Q: What is the target, and where does the binder sit?

A: It is the cell division protein ZapA from Negativicutes. A 93-residue minibinder lays its first and third helices across a largely helical, hydrophobic site that includes some strand. All structures and binding effects here are computed, not measured.

Q: The target sequence is: MSEIKNKVTVEIYGESYALKGNLEEARIRRLAVMLDERMKKTAKVNLRLSPAKIAVLTALNIADEFLRLEQDYLELLELIKEDK

The starting binder is: SKRLKEFIEKVRLDASIVKLLLMILEEANGGEEGMSEETKKFKSEVDGHVNRIEELLDRLESGGLSKDEMIEIVEEMLENNRQIRRLIIDYFS

Computed backbone of the complex, before any changes:
Amino acid sequence: MSEIKNKVTVEIYGESYALKGNLEEARIRRLAVMLDERMKKTAKVNLRLSPAKIAVLTALNIADEFLRLEQDYLELLELIKEDK
Amino acid sequence: SKRLKEFIEKVRLDASIVKLLLMILEEANGGEEGMSEETKKFKSEVDGHVNRIEELLDRLESGGLSKDEMIEIVEEMLENNRQIRRLIIDYFS
């Protein structure tokens, strides 16, 4: 089974990446802008950290978002169970 | 179901961001060949959970599900969500 992989070069927080994956080019570019914005926001709070440290902190912030998602899942389950 | 639609969009966005994280990780290591066995395992496990969540989202969006079917799908998505969070924390901290 073959997988279609797009190769798109993006710049994220001043570093260039030649990304390959199964996401379409337009989506990769939109997500790269969003990640760049998150890293810049993180950098404003944590003065002049290296790009590698900013990337690690950003990944951990994403993990924290997944913890918050758990509450969204539980709330949705409550709504479904209460559905009339 | 405006609430359900908003939920689905939020989960899809976060899944897509995780997919981007994995693409960056691969590139930062010099491609698949440059990744350690630990990194390959991390990427493979996270990819699996993200793909499963997306499959389950597609079922929610298509509709025609009983109440029990919706509960089962959302519970499975939640379990996959917990695994993604655990894997990211373990790998990066």

On the binder, Val11 grazes target Leu69 and Tyr73, and Ile89 touches target Ala63. True or false: V11L with I89E weakens binding.

A: True, it is predicted to be far weaker. No reliable complex emerges, so contacts cannot show which change is responsible.

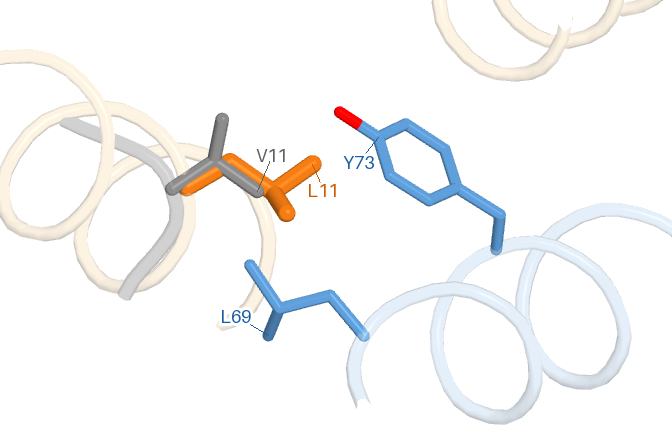
V11L near target Leu69 and Tyr73, with the old side chain gray, the new one orange and target residues blue. Here and below, any dashes link polar atoms that lie close in one sampled model; the text counts only contacts that most of the models share.

Q: Binder Ser16 touches target Leu31, and Glu27 meets target Tyr17 and Ala18. What's the effect of S16A with E27S?

A: Positive, as modelled, and both carry forward. Ala16 keeps its contact, while Ser27 hydrogen-bonds to target Ala18's backbone, possibly anchoring the helix to the strand.

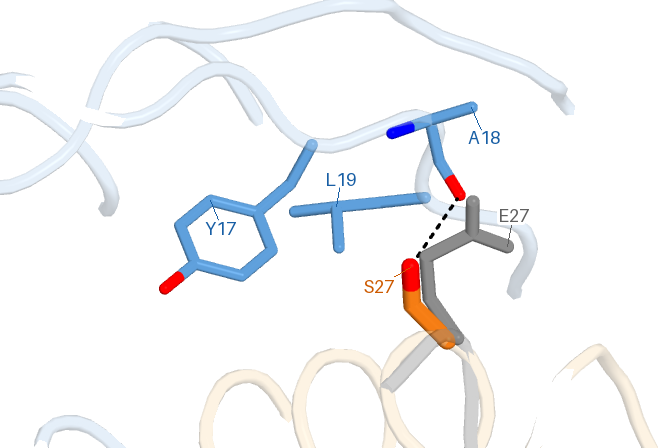
E27S beside target Tyr17, Ala18 and Leu19.

Q: Binder Ala16 touches target Leu31, and Leu78 meets target Glu70 and Tyr73. Is A16M with L78I worse than the best design so far?

A: Yes, predicted worse. Met16 adds target Leu23 and Arg27, but Ile78 loses target Glu70. Losses here and elsewhere may outweigh the gains.

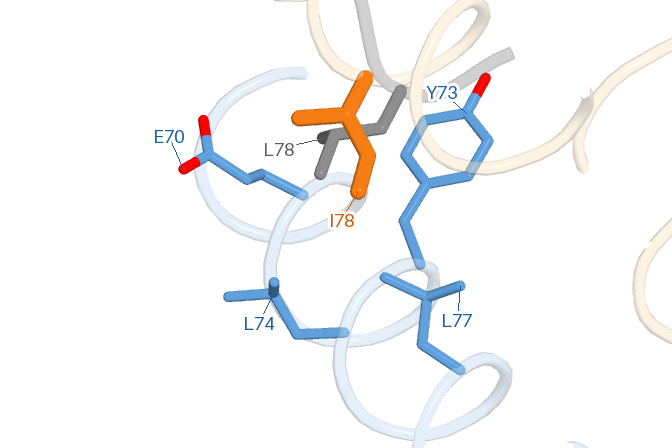
L78I near target Glu70 and Tyr73.

Q: Binder Ile84 rests on target Phe66, and Phe92 on target Val56 and Ala59. True or false: I84V with F92R weakens binding.

A: True, by prediction. Val84 keeps its partner, but Arg92 touches only target Leu60. Charge probably suits this nonpolar patch poorly.

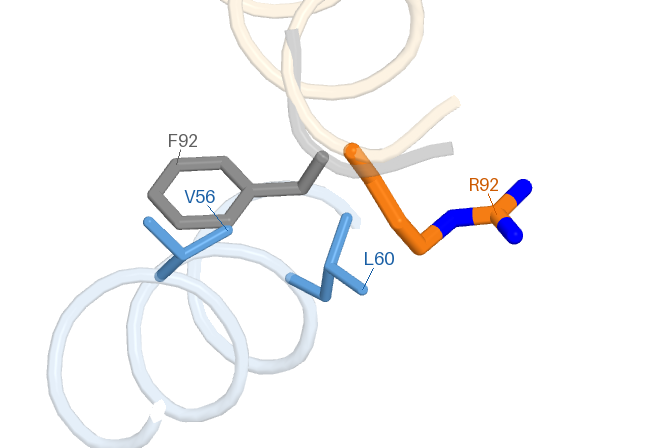
F92R near target Val56 and Leu60, with the old binder overlaid on the new pose.

Q: Binder Arg3 touches target Leu79, Ile84 target Phe66, and Ile88 target Ala59 and Ile62. What's the effect of R3I, I84V and I88Q?

A: Strongly negative, as computed. Ile3 and Val84 keep their partners, while Gln88 only grazes target Phe66. Lost hydrophobic packing may contribute.

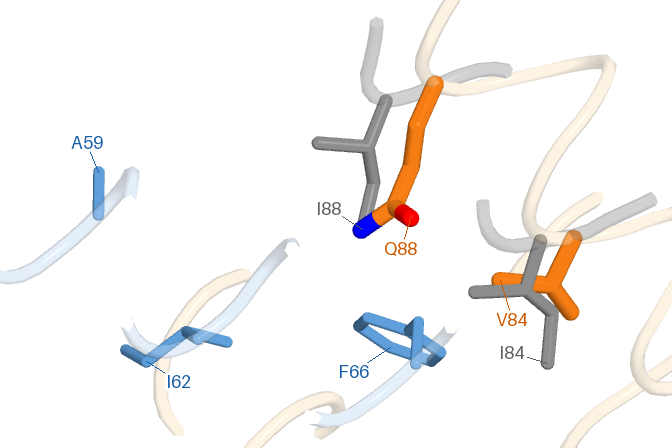
I88Q and I84V near target Ala59, Ile62 and Phe66.

Q: Binder Val11 touches target Leu69, and Ser27 bonds to target Ala18's backbone. Is V11A with S27E worse?

A: Yes, predicted worse. Ala11 hardly reaches the target, and Glu27 touches target Ala18 and Leu19 without the hydrogen bond. Either loss could matter.

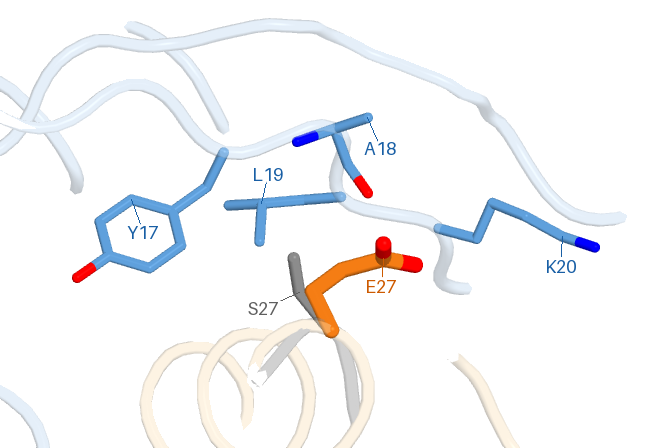
S27E beside target Ala18 and Leu19.

Q: Binder Ala28, on the first helix, skims target Pro51. True or false: A28K weakens binding.

A: False, predicted binding strengthens, and the change stays. Lys28 lies against target Tyr17, probably because its long side chain spans a gap alanine cannot.

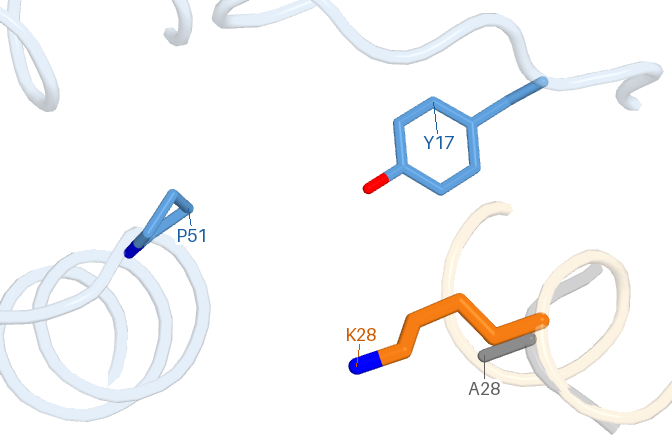
A28K near target Tyr17 and Pro51.

Q: Binder Leu20 contacts target Leu31 and Leu35, and Phe92 covers target Val56, Ala59 and Leu60. What's the effect of L20T with F92M?

A: Strongly negative in the prediction. Thr20 trades target Leu31 for Leu19, Met92 loses target Ala59, and first-helix contacts rearrange. Both replacements may fill their hydrophobic patches less well.

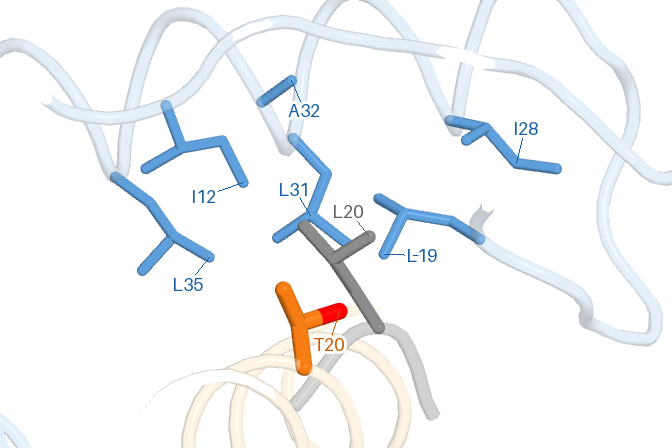
L20T among target Leu19, Leu31 and Leu35.

Q: Binder Phe92 therefore still covers those three residues. Is F92R alone worse?

A: Yes, predicted far worse. Arg92 retains only target Leu60, and binder Ser27's distant hydrogen bond disappears. This step isolates the change, suggesting the patch prefers a broad nonpolar ring.

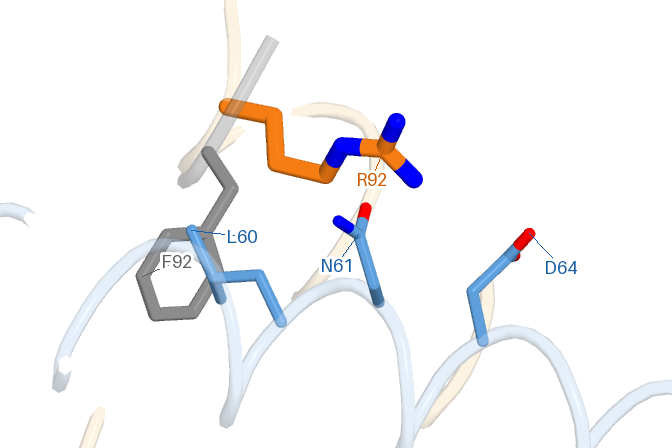
F92R near target Leu60, Asn61 and Asp64, with the old binder overlaid on the new pose.

Q: Binder Lys10 touches target Leu69 and salt-bridges target Asp72, while Met70 meets target Ile80. True or false: K10I with M70Q weakens binding.

A: True, as modelled. Gln70 keeps its contact, but Ile10 only brushes target Leu69 and cannot form the salt bridge, a plausible cost.

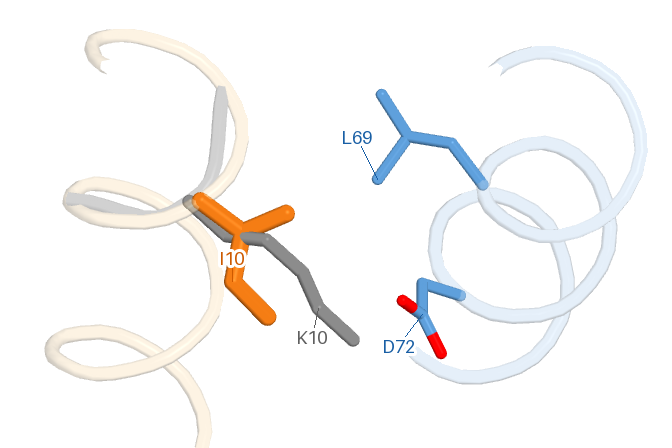
K10I near target Leu69 and Asp72.

Q: Binder Ser27 touches target Tyr17 and bonds to target Ala18, while Val74 meets target Leu76 and Leu77. What's the effect of S27E with V74L?

A: Neutral, by prediction, so neither is kept. Glu27 preserves the backbone bond this time, and Leu74 adds target Tyr73. Extra contacts evidently need not help.

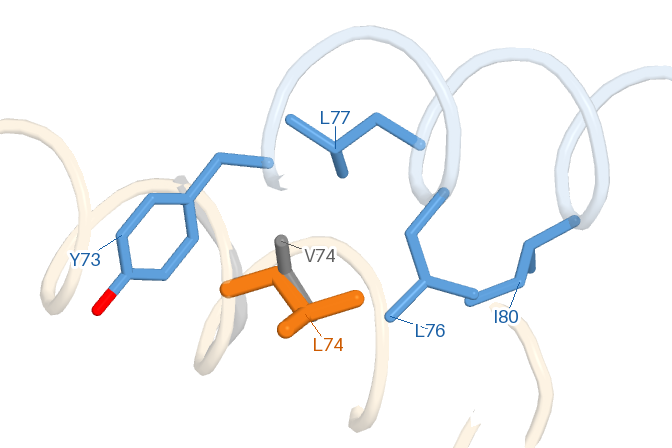
V74L among target Tyr73, Leu76 and Leu77.

Q: Binder Arg12 grazes target Arg27, and Val46, on the binder's second helix, has no consistent target contact. Is R12S with V46A worse?

A: No, it's predicted better, and both carry forward. Ser12 hydrogen-bonds to target Arg27 through backbone and side chain, and may also relieve charge repulsion. Ala46 gains no contact, though an indirect contribution is possible.

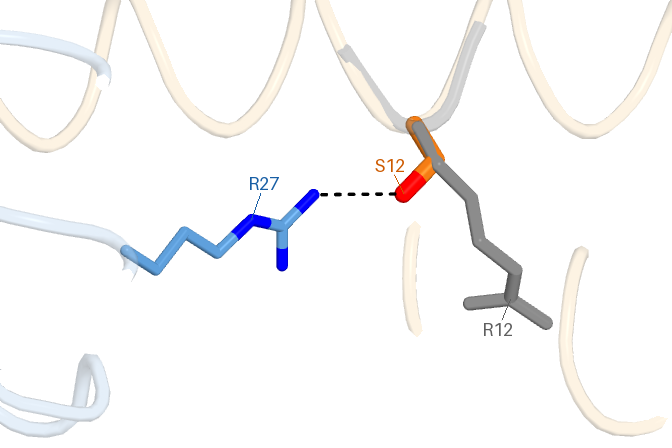
R12S beside target Arg27.

Q: Binder Leu78 meets target Glu70 and Tyr73, and Ile84 touches target Phe66. True or false: L78V with I84L weakens binding.

A: True, predicted binding falls sharply. Leu84 keeps its partner, but Val78 loses target Glu70, as isoleucine does. Side chains branching near the backbone may lack leucine's reach.

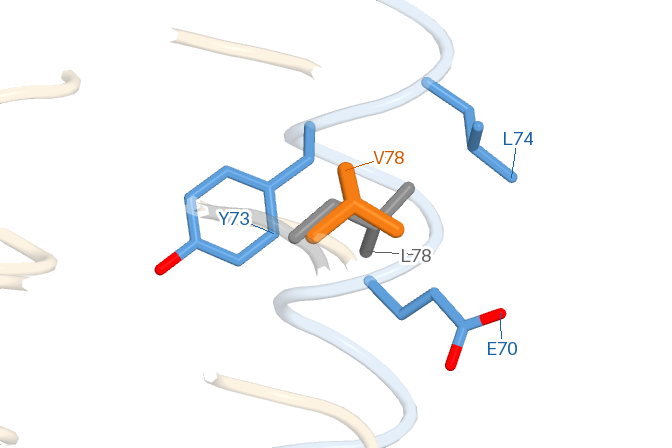
L78V near target Glu70 and Tyr73.

Q: Binder Phe7 covers target Asp72, Tyr73 and Leu76; Met23 meets target Leu19, Lys20, Gly21 and Ile28; binder Glu75 touches target Leu77. What's the effect of F7K, M23W and E75W?

A: Strongly negative, as computed, with no dependable binding arrangement. Lost aromatic packing or tryptophan crowding could be responsible, but there are no contacts to check.

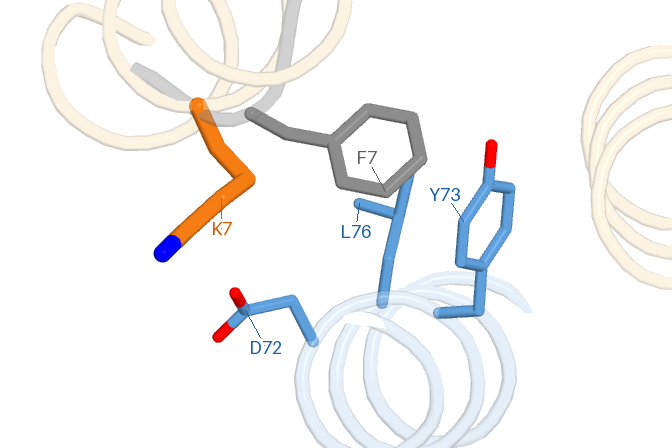
F7K near target Asp72, Tyr73 and Leu76, with the variant overlaid on the earlier pose.

Q: Binder Ile17 touches target Ile62, and Ile88 meets target Ala59 and Ala63. Is I17V with I88V worse?

A: Yes, predicted far worse. Val17 switches to target Met34, and Val88 loses steady contact. Valine may be too short at either position.

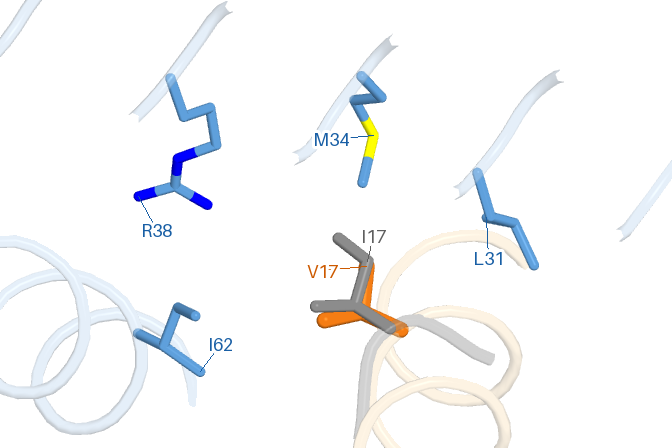
I17V near target Met34 and Ile62.

Q: Those isoleucines and their contacts remain, while binder Leu21 lacks a steady partner. True or false: I17M, L21M and I88L together weaken binding.

A: False, modelled binding strengthens, and all three stay. Met17 reaches target Leu31, Met34 and Leu35, Met21 takes over target Ala59 and Ile62, and Leu88 keeps target Ala63. Long, flexible methionines may fit this surface better, though no change is isolated.

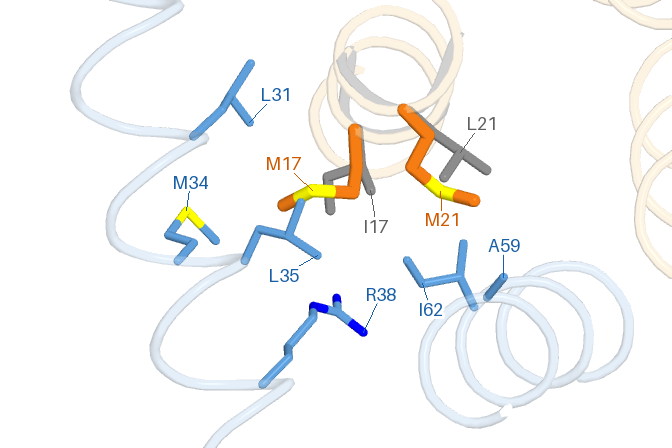
I17M and L21M among target Leu31, Met34, Leu35, Ala59 and Ile62.

Q: Binder Leu4 skims target Leu76, and Phe7 covers target Asp72, Tyr73 and Leu76. What's the effect of L4I with F7M?

A: Strongly negative, by prediction. Ile4 reaches target Leu79, Ile80 and Asp83, while Met7 trades target Tyr73 for Glu75 and Leu79. The helix seems to slip, costing binder Ser12 its backbone bond.

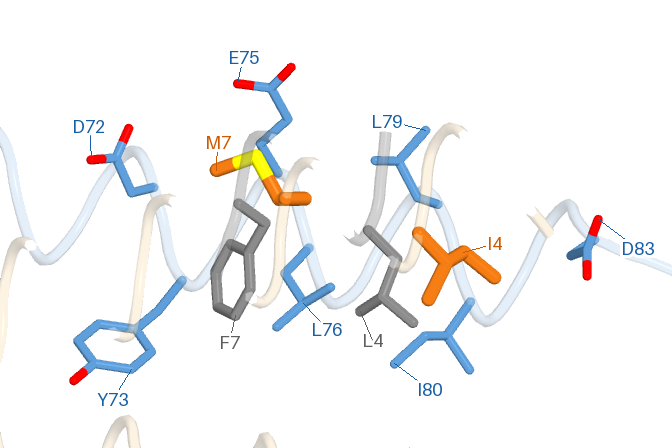
F7M and L4I near target Tyr73, Leu76, Leu79 and Ile80.

Q: Binder Val74 rests on target Leu76 and Leu77. Is V74I worse than the best design so far?

A: No, they're predicted comparable, and valine stays. Ile74 has the same partners, so its extra carbon seems merely tolerated.

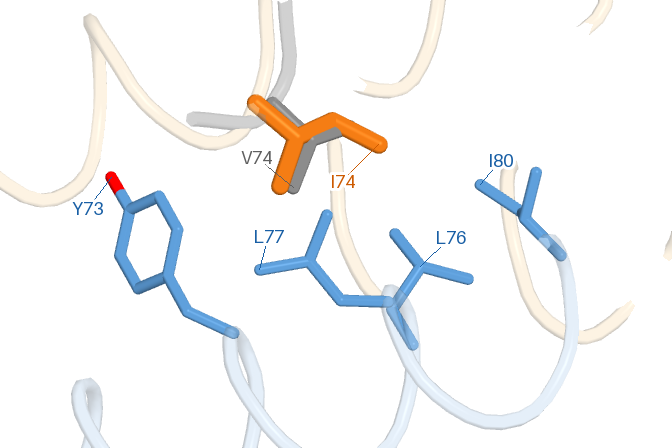
V74I beside target Leu76 and Leu77.

Q: Which design is best overall?

A: The one carrying R12S, S16A, I17M, L21M, E27S, A28K, V46A and I88L. Its interface is confidently modelled, and it is predicted to bind far better than the start.

Its sequence is: SKRLKEFIEKVSLDAAMVKLMLMILESKNGGEEGMSEETKKFKSEADGHVNRIEELLDRLESGGLSKDEMIEIVEEMLENNRQIRRLLIDYFS

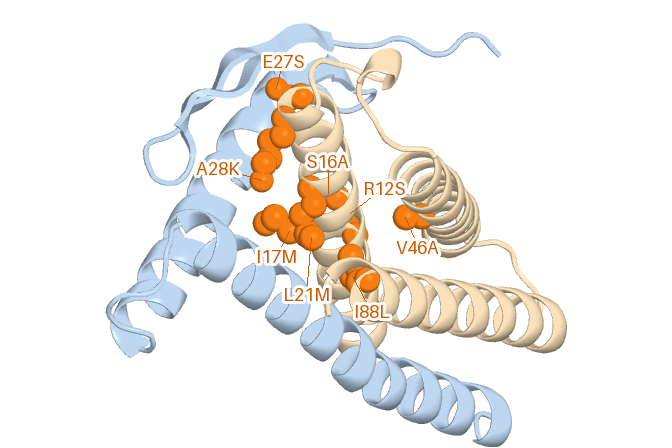
The final complex, with the target pale blue, the binder pale orange and changed side chains as orange spheres.

Q: What does this target want from a binder?

A: The predictions favor hydrophobic side chains with enough reach: binder Met17 and Leu20 against target Leu31 and Leu35, Met21 against target Ala59 and Ile62, Leu78 against target Glu70 and Tyr73, and leucine or isoleucine at 88 against target Ala63. They favor aromatic rings at binder 7, over target Tyr73, and at 92, over target Val56, Ala59 and Leu60.

Around that core, they favor binder Lys10 pairing with target Asp72, Ser12 and Ser27 making hydrogen bonds, and Lys28 reaching target Tyr17. The clearest thing to avoid is arginine at binder 92. Combined changes also argue, less directly, against replacing Phe7 or Lys10, shortening 17, 20, 78 or 88, or making 20 or 88 polar.